Client: How can a binder grip a site where exposed backbone and small side chains lie among methionines, aromatic rings and charged groups? My target is Activator of Hsp90 ATPase homologue 1/2-like C-terminal domain-containing protein.

Its sequence is: MNQTVKPDTQGIVVEEIFPHAPEVIWKALTNGELIGRWLMAPTGFEAVVGNRFTFQTTPAGRWDGTIHCEVLEVAPNERLSYAWKGGHDSNVGYGAPLETVVTFSLSRAETGTRLRLVHSGFVLPANETAYRKMSEGWKKVVANLDRIAGEEASSKQLH

The starting minibinder, of 82 residues, is: MKEPVTLNFIFADNPVEAIIEFDSETDKFLITVKFEDEGEKYEHEMRMTRKELIQWLRSLKNQPETKVDDEAFKEVMKRVEQ

Co-folded model of the target and the binder:
């Protein structure tokens, strides 16, 4: 992975082992309706390099709350990354400009699949508030991803 | 939903007013978000389908930056889901 990180940046890392096949997790990572159940509903998402899409969160200051994303890497059942850009130049603290990358990686584990999330490129101290809050949020989001992937796998088991 | 509904909450330490209206001509909701930060007033508009709005509200409720009265939130969700 050739992601560029400046010396004064920080990344968020969350790693969990899920009791699901990589294909099940991959569907939850790449299906827009499922993404809306564990993270936020994207507008215009397709798992295709170069695809631009958005998430909508709550506005702050002059920032309208829109997170602008672009798919950077797609390796089916293994790796998904996208740019995550938000904030507004006029904001200080929360809602200050973010230009970051979110990467999901899947690998085999003894009892399932290891998911590793890396959200990198937080410039400190400018992004300190966002870094701190998103660190907490990503832990919760990853737990939701496990639950949603499991629910989707069960709903596809017909007898 | 015939009349607008208002949700008041705290997001990132700022009081926020979200006014949610249904536009039957476009079959979409208009969400007007108002707040004041450091003495300046801000207003943002978002347009969403019912499905998108429900998902946005659920996401909002789950973010650590959000503080909202549970009963007020439930009432708004009931209005939007109708």
């Amino acid at each position: 992975m050739n992601q560029t990180v400046k010396p004064d940046t920080q990344g968020i890392v969350v790693e969990e082992i899920f009791p699901h096949a990589p294909e099940v997790i991959w569907k939850a990572l790449t299906n827009g309706e499922l993404i809306g159940r564990w993270l936020m509903a994207p507008t215009g998402f397709e798992a295709v390099v170069g695809n631009r899409f958005t998430f909508q969160t709550t506005p702050a200051g002059r920032w309208d709350g829109t997170i602008h994303c672009e798919v950077l890497e797609v390796a089916p059942n293994e790796r998904l990354s996208y740019a995550w850009k938000g904030g507004h130049d006029s904001n200080v603290g929360y809602g200050a400009p973010l230009e970051t990358v979110v990467t999901f990686s899947l690998s085999r584990a003894e009892t399932g699949t290891r998911l590793r999330l890396v959200h990198s490129g937080f410039v400190l101290p400018a992004n300190e508030t966002a870094y701190r809050k998103m660190s907490e949020g990503w832990k919760k989001v990853v737990a939701n991803l496990d639950r949603i992937a499991g629910e989707e796998a069960s709903s596809k088991q017909l007898h | 939903m015939k009349e607008p509904v208002t949700l008041n909450f705290i997001f990132a330490d700022n009081p926020v007013e979200a006014i949610i209206e249904f536009d039957s001509e476009t079959d979409k909701f208009l969400i007007t978000v108002k707040f004041e930060d450091e003495g300046e007033k801000y207003e943002h508009e978002m347009r969403m389908t019912r499905k998108e709005l429900i998902q946005w509200l659920r996401s909002l409720k789950n973010q650590p930056e959000t503080k909202v009265d549970d009963e007020a939130f439930k009432e708004v969700m009931k209005r939007v889901e109708q």

Consultant: It has to cover nonpolar surface without stranding polar groups away from water. All the structures and binding changes we discuss are computed, and none is confirmed by experiment.

Client: The first round changes binder His44 to Lys and Met46 to Thr, on strand 4. His44 touches target Pro59 and Arg62 and hydrogen-bonds to the Gly61 backbone, while Met46 meets target Gln56.

Consultant: Predicted affinity decreases sharply, so the starting design remains the current lead. No reliable bound arrangement emerges, and neither replacement can be blamed alone.

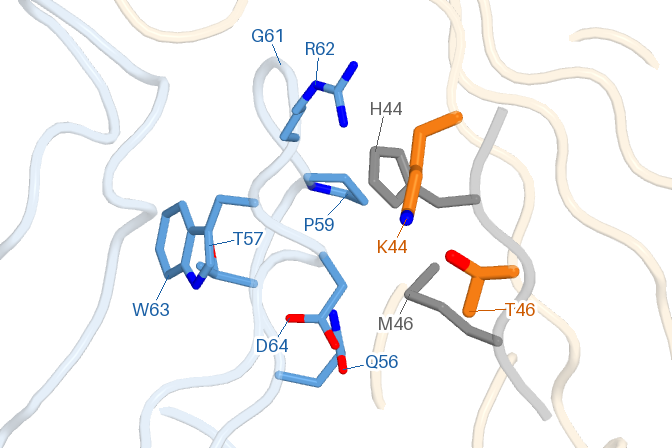
Binder His44 to Lys and Met46 to Thr, with old side chains gray, new ones orange and target residues, including Gln56, Pro59 and Arg62, blue. Dashes in these pictures mark polar contacts in a single prediction; the text counts only contacts that most of the models share.

Client: What about Lys61 to Leu, in the binder's first helix? The lysine has no lasting target contact.

Consultant: It comes out far ahead in the prediction and becomes the current lead. The Leu61 backbone hydrogen-bonds to target Lys140. Binder Asn62 gains hydrogen bonds to target Asn144 and the Leu39 backbone, and binder Trp56 reaches target Thr57. Removing a positive charge near Lys140 may let the helix settle closer.

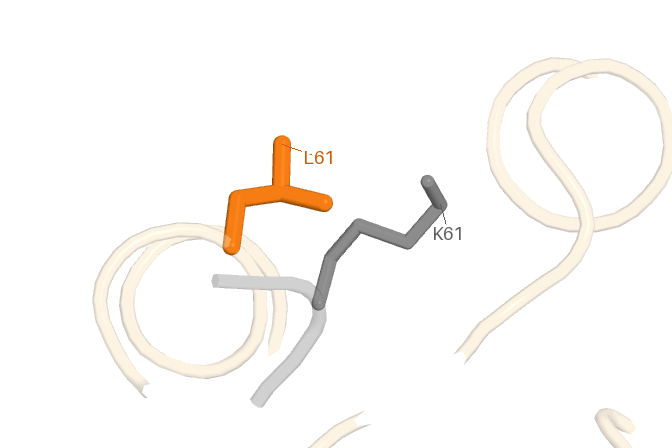
Binder Lys61 to Leu, with no target residue near enough to draw.

Client: And Ala12 to Asn? This binder loop residue rests against target Tyr94.

Consultant: That is predicted to be neutral, so alanine stays. Asparagine keeps Tyr94 and adds target Lys133, but losses elsewhere, including binder Asn62's bond to target Leu39, may offset the gain.

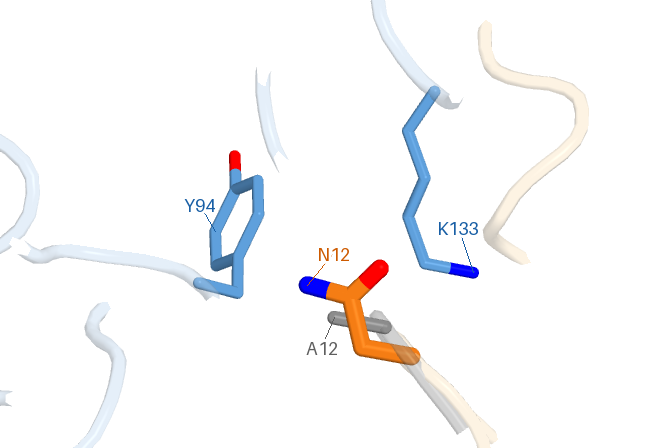
Binder Ala12 to Asn beside target Tyr94 and Lys133.

Client: Next come binder His44 to Ile and Pro64 to Ala. His44 contacts target Pro59, Gly61 and Arg62, and Pro64, in a loop, touches target Glu136 and Gly137.

Consultant: The pair ranks lower and is dropped. Ile44 retains only Pro59, and Ala64 only Glu136. Thinner contact may be responsible, though the two effects cannot be separated.

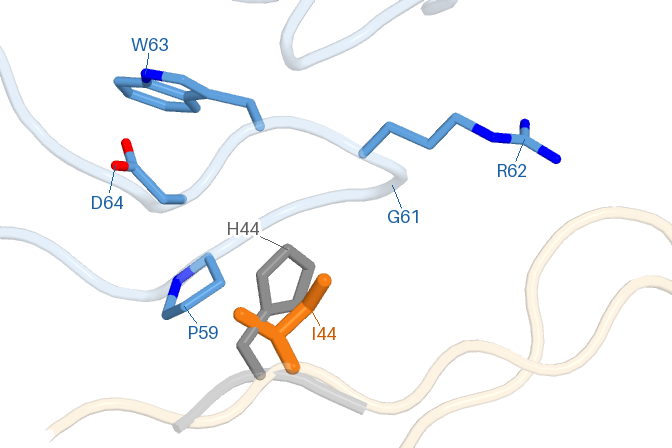
Binder His44 to Ile near target Pro59, Gly61 and Arg62.

Client: How does binder Phe11 to Tyr fare? On strand 1, the phenylalanine lies against target Thr58 and Tyr94.

Consultant: It is computed to be unfavorable, and Phe11 stays. Tyrosine keeps both contacts and adds hydrogen bonds to target Thr57 and Tyr94. Those bonds may not repay the cost of taking its hydroxyl out of water.

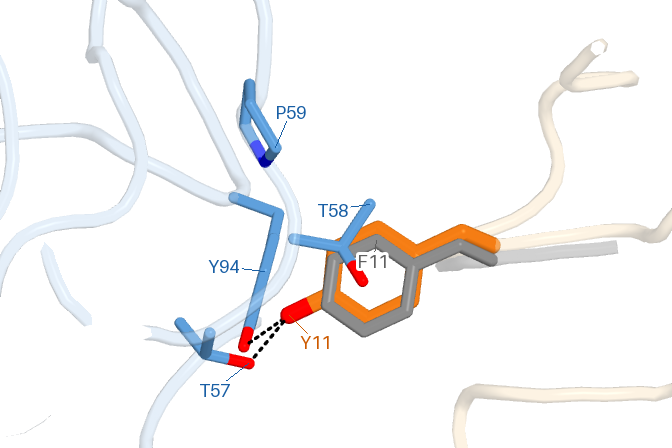
Binder Phe11 to Tyr with target Thr57, Thr58 and Tyr94.

Client: Binder Tyr42, on strand 4, covers target Gly61 and Arg62. What happens with Tyr42 to Arg?

Consultant: Predicted affinity is essentially unchanged, and the current lead stands. Arginine covers the same residues but brings its positive charge near Arg62. New contacts elsewhere, such as binder Asn62's bond to the target Arg37 backbone, may compensate.

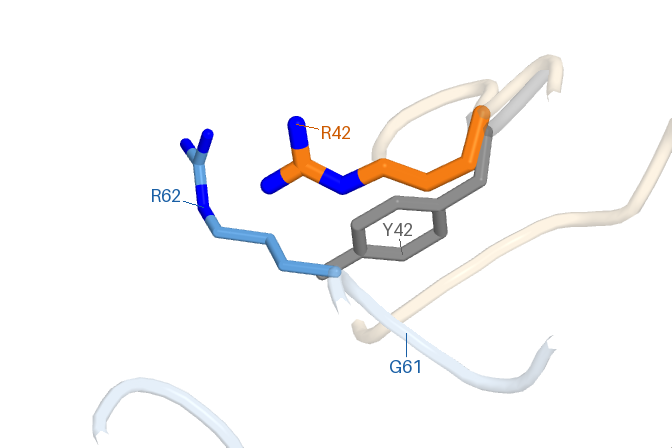
Binder Tyr42 to Arg beside target Gly61 and Arg62.

Client: What of binder Phe11 to Met, replacing the ring that meets target Thr58 and Tyr94?

Consultant: It comes out behind in the prediction and is set aside. Methionine touches both and adds target Ala60, but other binder residues lose contact with target Met40, Gln56 and Pro59. Together with the tyrosine result, this suggests a preference for a rigid, wholly nonpolar ring.

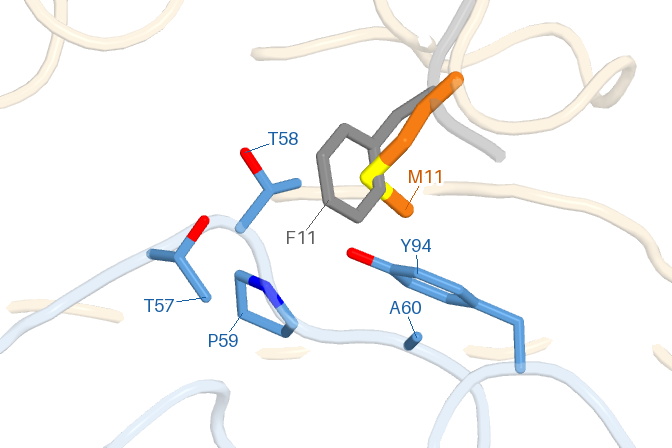
Binder Phe11 to Met with target Thr58, Ala60 and Tyr94.

Client: Another round pairs binder Phe35 to Leu with Tyr42 to Asp. Phe35, on strand 3, spans target Pro59, Ala60 and Gly61, while Tyr42 meets target Gly61 and Arg62.

Consultant: The combination is predicted to be deleterious, so neither is kept. Leu35 loses Gly61, and Asp42 loses Arg62 despite their opposite charges. The smaller side chains probably cover this target loop less well.

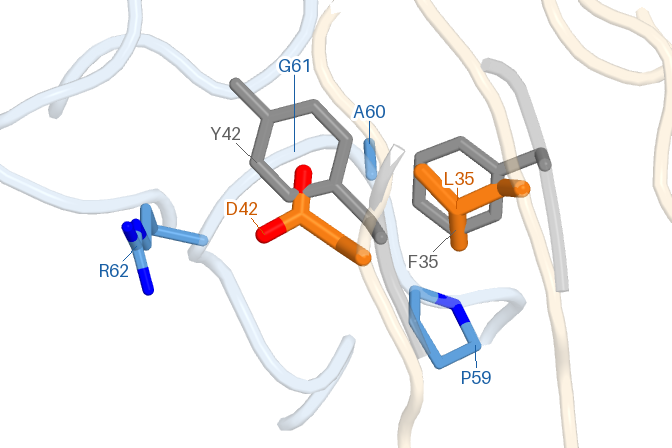
Binder Phe35 to Leu and Tyr42 to Asp along target Pro59 through Arg62.

Client: And binder Phe35 to His with Ser59 to Gly? Phe35 lies along target Pro59 through Gly61, and Ser59, in the first helix, touches target Met40.

Consultant: Predicted affinity increases, and both join Leu61 in the current lead. His35 touches target Ala60 and hydrogen-bonds to the Gly61 backbone. Gly59 only grazes target Leu39, while binder Gln63 now meets Met40. A polar ring may suit the exposed backbone, and glycine may make room, but neither earns separate credit.

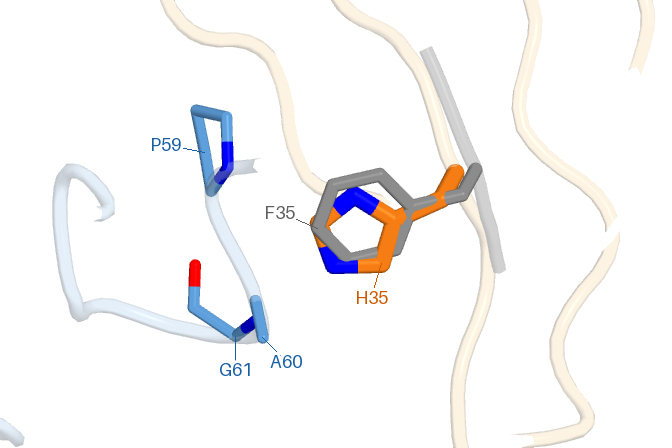
Binder Phe35 to His beside target Pro59, Ala60 and Gly61.

Client: What about binder His44 to Ser alone? The histidine still touches target Pro59 and Arg62 and bonds to Gly61.

Consultant: It ranks about level, and His44 is retained. Serine keeps only Pro59, but binder His35 gains packing against target Pro59 and Gly61, perhaps making up the difference. His44's hydrogen bond therefore looks dispensable, at least with His35 present.

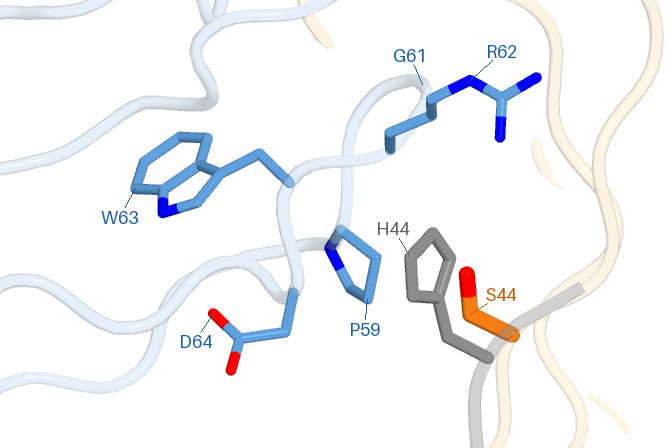
Binder His44 to Ser near target Pro59, Gly61 and Arg62.

Client: Binder Met48, on strand 4, just brushes target Gln56. How does Met48 to Gln do?

Consultant: The replacement is computed to be unfavorable and is not kept. Glutamine makes no persistent target contact, but so small a contact change hardly explains the result.

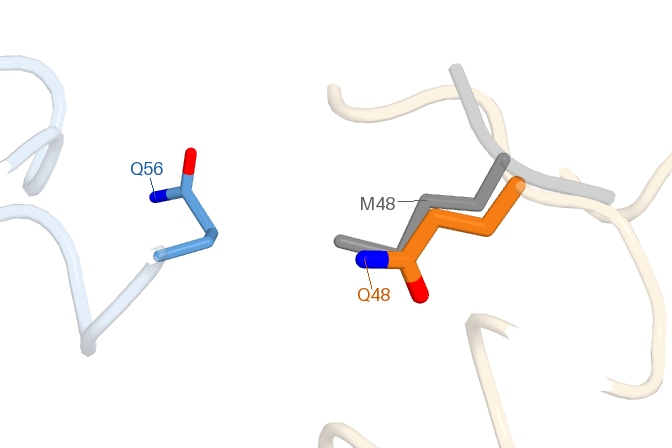
Binder Met48 to Gln near target Gln56.

Client: And binder Val33 to His, on strand 3, where valine sits against target Pro59?

Consultant: That ranks lower, so valine stays. Histidine still touches Pro59, but binder Met46 no longer does. The bulkier, more polar ring may disturb the packing around the proline.

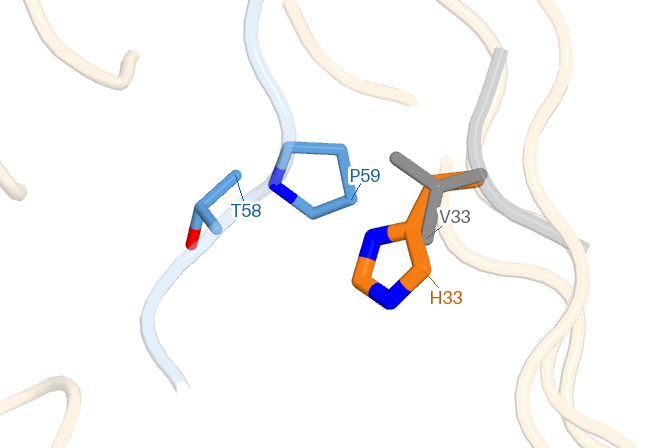
Binder Val33 to His beside target Thr58 and Pro59.

Client: In the binder's first helix, Gln55 leans on target Ala41. What does Gln55 to Leu do?

Consultant: Predicted affinity decreases, and glutamine remains. Leucine touches the same alanine, so the contacts offer no explanation.

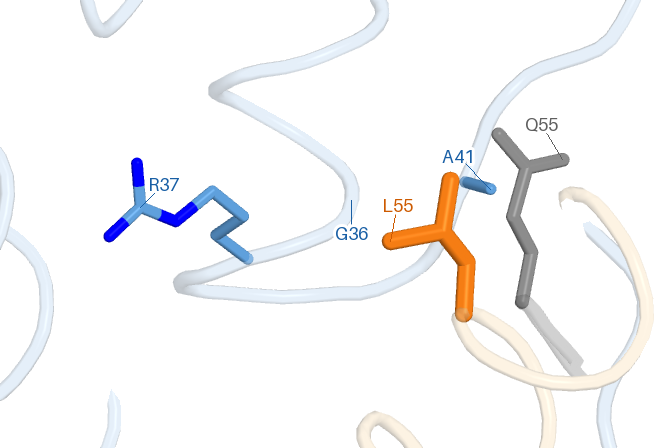
Binder Gln55 to Leu with target Gly36, Arg37 and Ala41.

Client: How about binder Pro64 to Gly? In the current lead, this loop proline rests on target Gly137.

Consultant: It is predicted to be beneficial and is carried forward. Glycine scarcely reaches Gly137, while binder Asn62 gains contact with target Trp38. A freer loop may help its neighbors settle, though that same contact also appears with Met48 to Gln, so it cannot guarantee a gain.

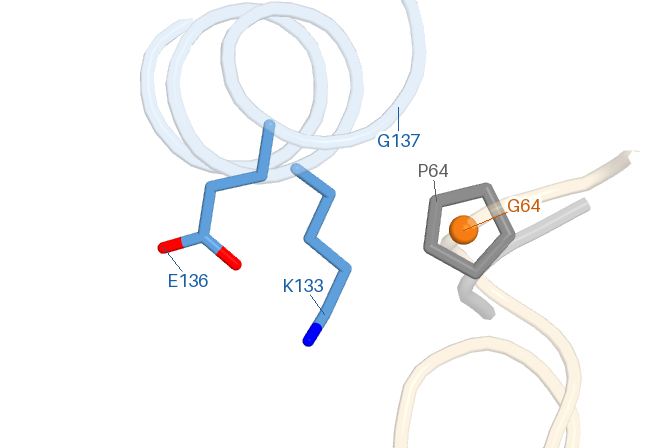
Binder Pro64 to Gly near target Lys133, Glu136 and Gly137.

Client: And binder Lys34 to Arg, on strand 3, with Asp69 to Glu, in a loop? Neither original residue steadily contacts the target.

Consultant: The pair is predicted to be neutral and is not adopted. Both keep their charge and still make no lasting target contact, which probably explains it.

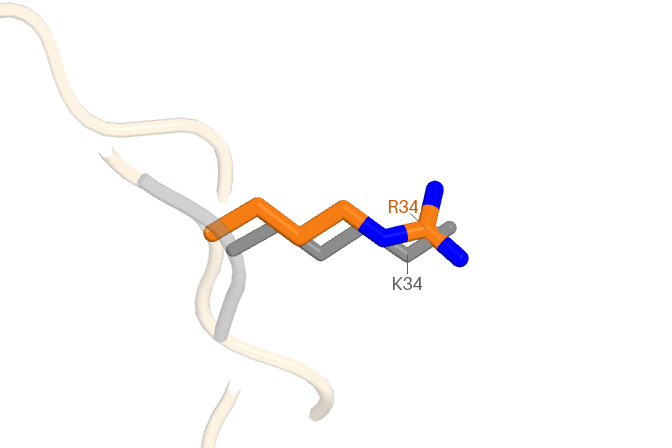
Binder Lys34 to Arg, with no target residue near enough to draw.

Client: Which design ranks highest overall?

Consultant: The one carrying Phe35 to His, Ser59 to Gly, Lys61 to Leu and Pro64 to Gly. It comes out far ahead of the start in the prediction, with a confidently modelled interface.

Its sequence is: MKEPVTLNFIFADNPVEAIIEFDSETDKFLITVKHEDEGEKYEHEMRMTRKELIQWLRGLLNQGETKVDDEAFKEVMKRVEQ

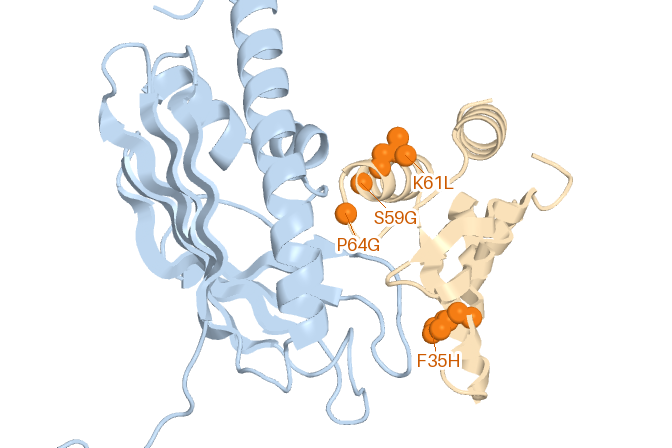
The final complex, with the target pale blue, the binder pale orange and side chains that differ from the start as orange spheres.

Client: So what does this target want from a binder?

Consultant: The predictions favor two contact regions. In one, the binder's strands cover target Gln56 through Arg62 and Tyr94. They favor a nonpolar ring at binder position 11 and compact valine at 33, with Phe9 and Met46 packing alongside. His35, favored together with Gly59, bonds to exposed target backbone. Binder positions 42 and 44 tolerate arginine and serine, respectively.

In the other, the binder's first helix and following loop meet target Arg37 through Ala41, Lys140 and Asn144. Here the predictions favor leucine over lysine at binder position 61 and flexible glycine at 64, with Asn62 supplying hydrogen bonds and Gln63 covering target Met40.

They disfavor tyrosine or methionine at binder position 11, histidine at 33, glutamine at 48, leucine at 55 and shrinking 35 and 42 together. Ile44 with Ala64 is also disfavored, and Lys44 with Thr46 strongly so. An added hydrogen bond alone does not ensure higher predicted affinity.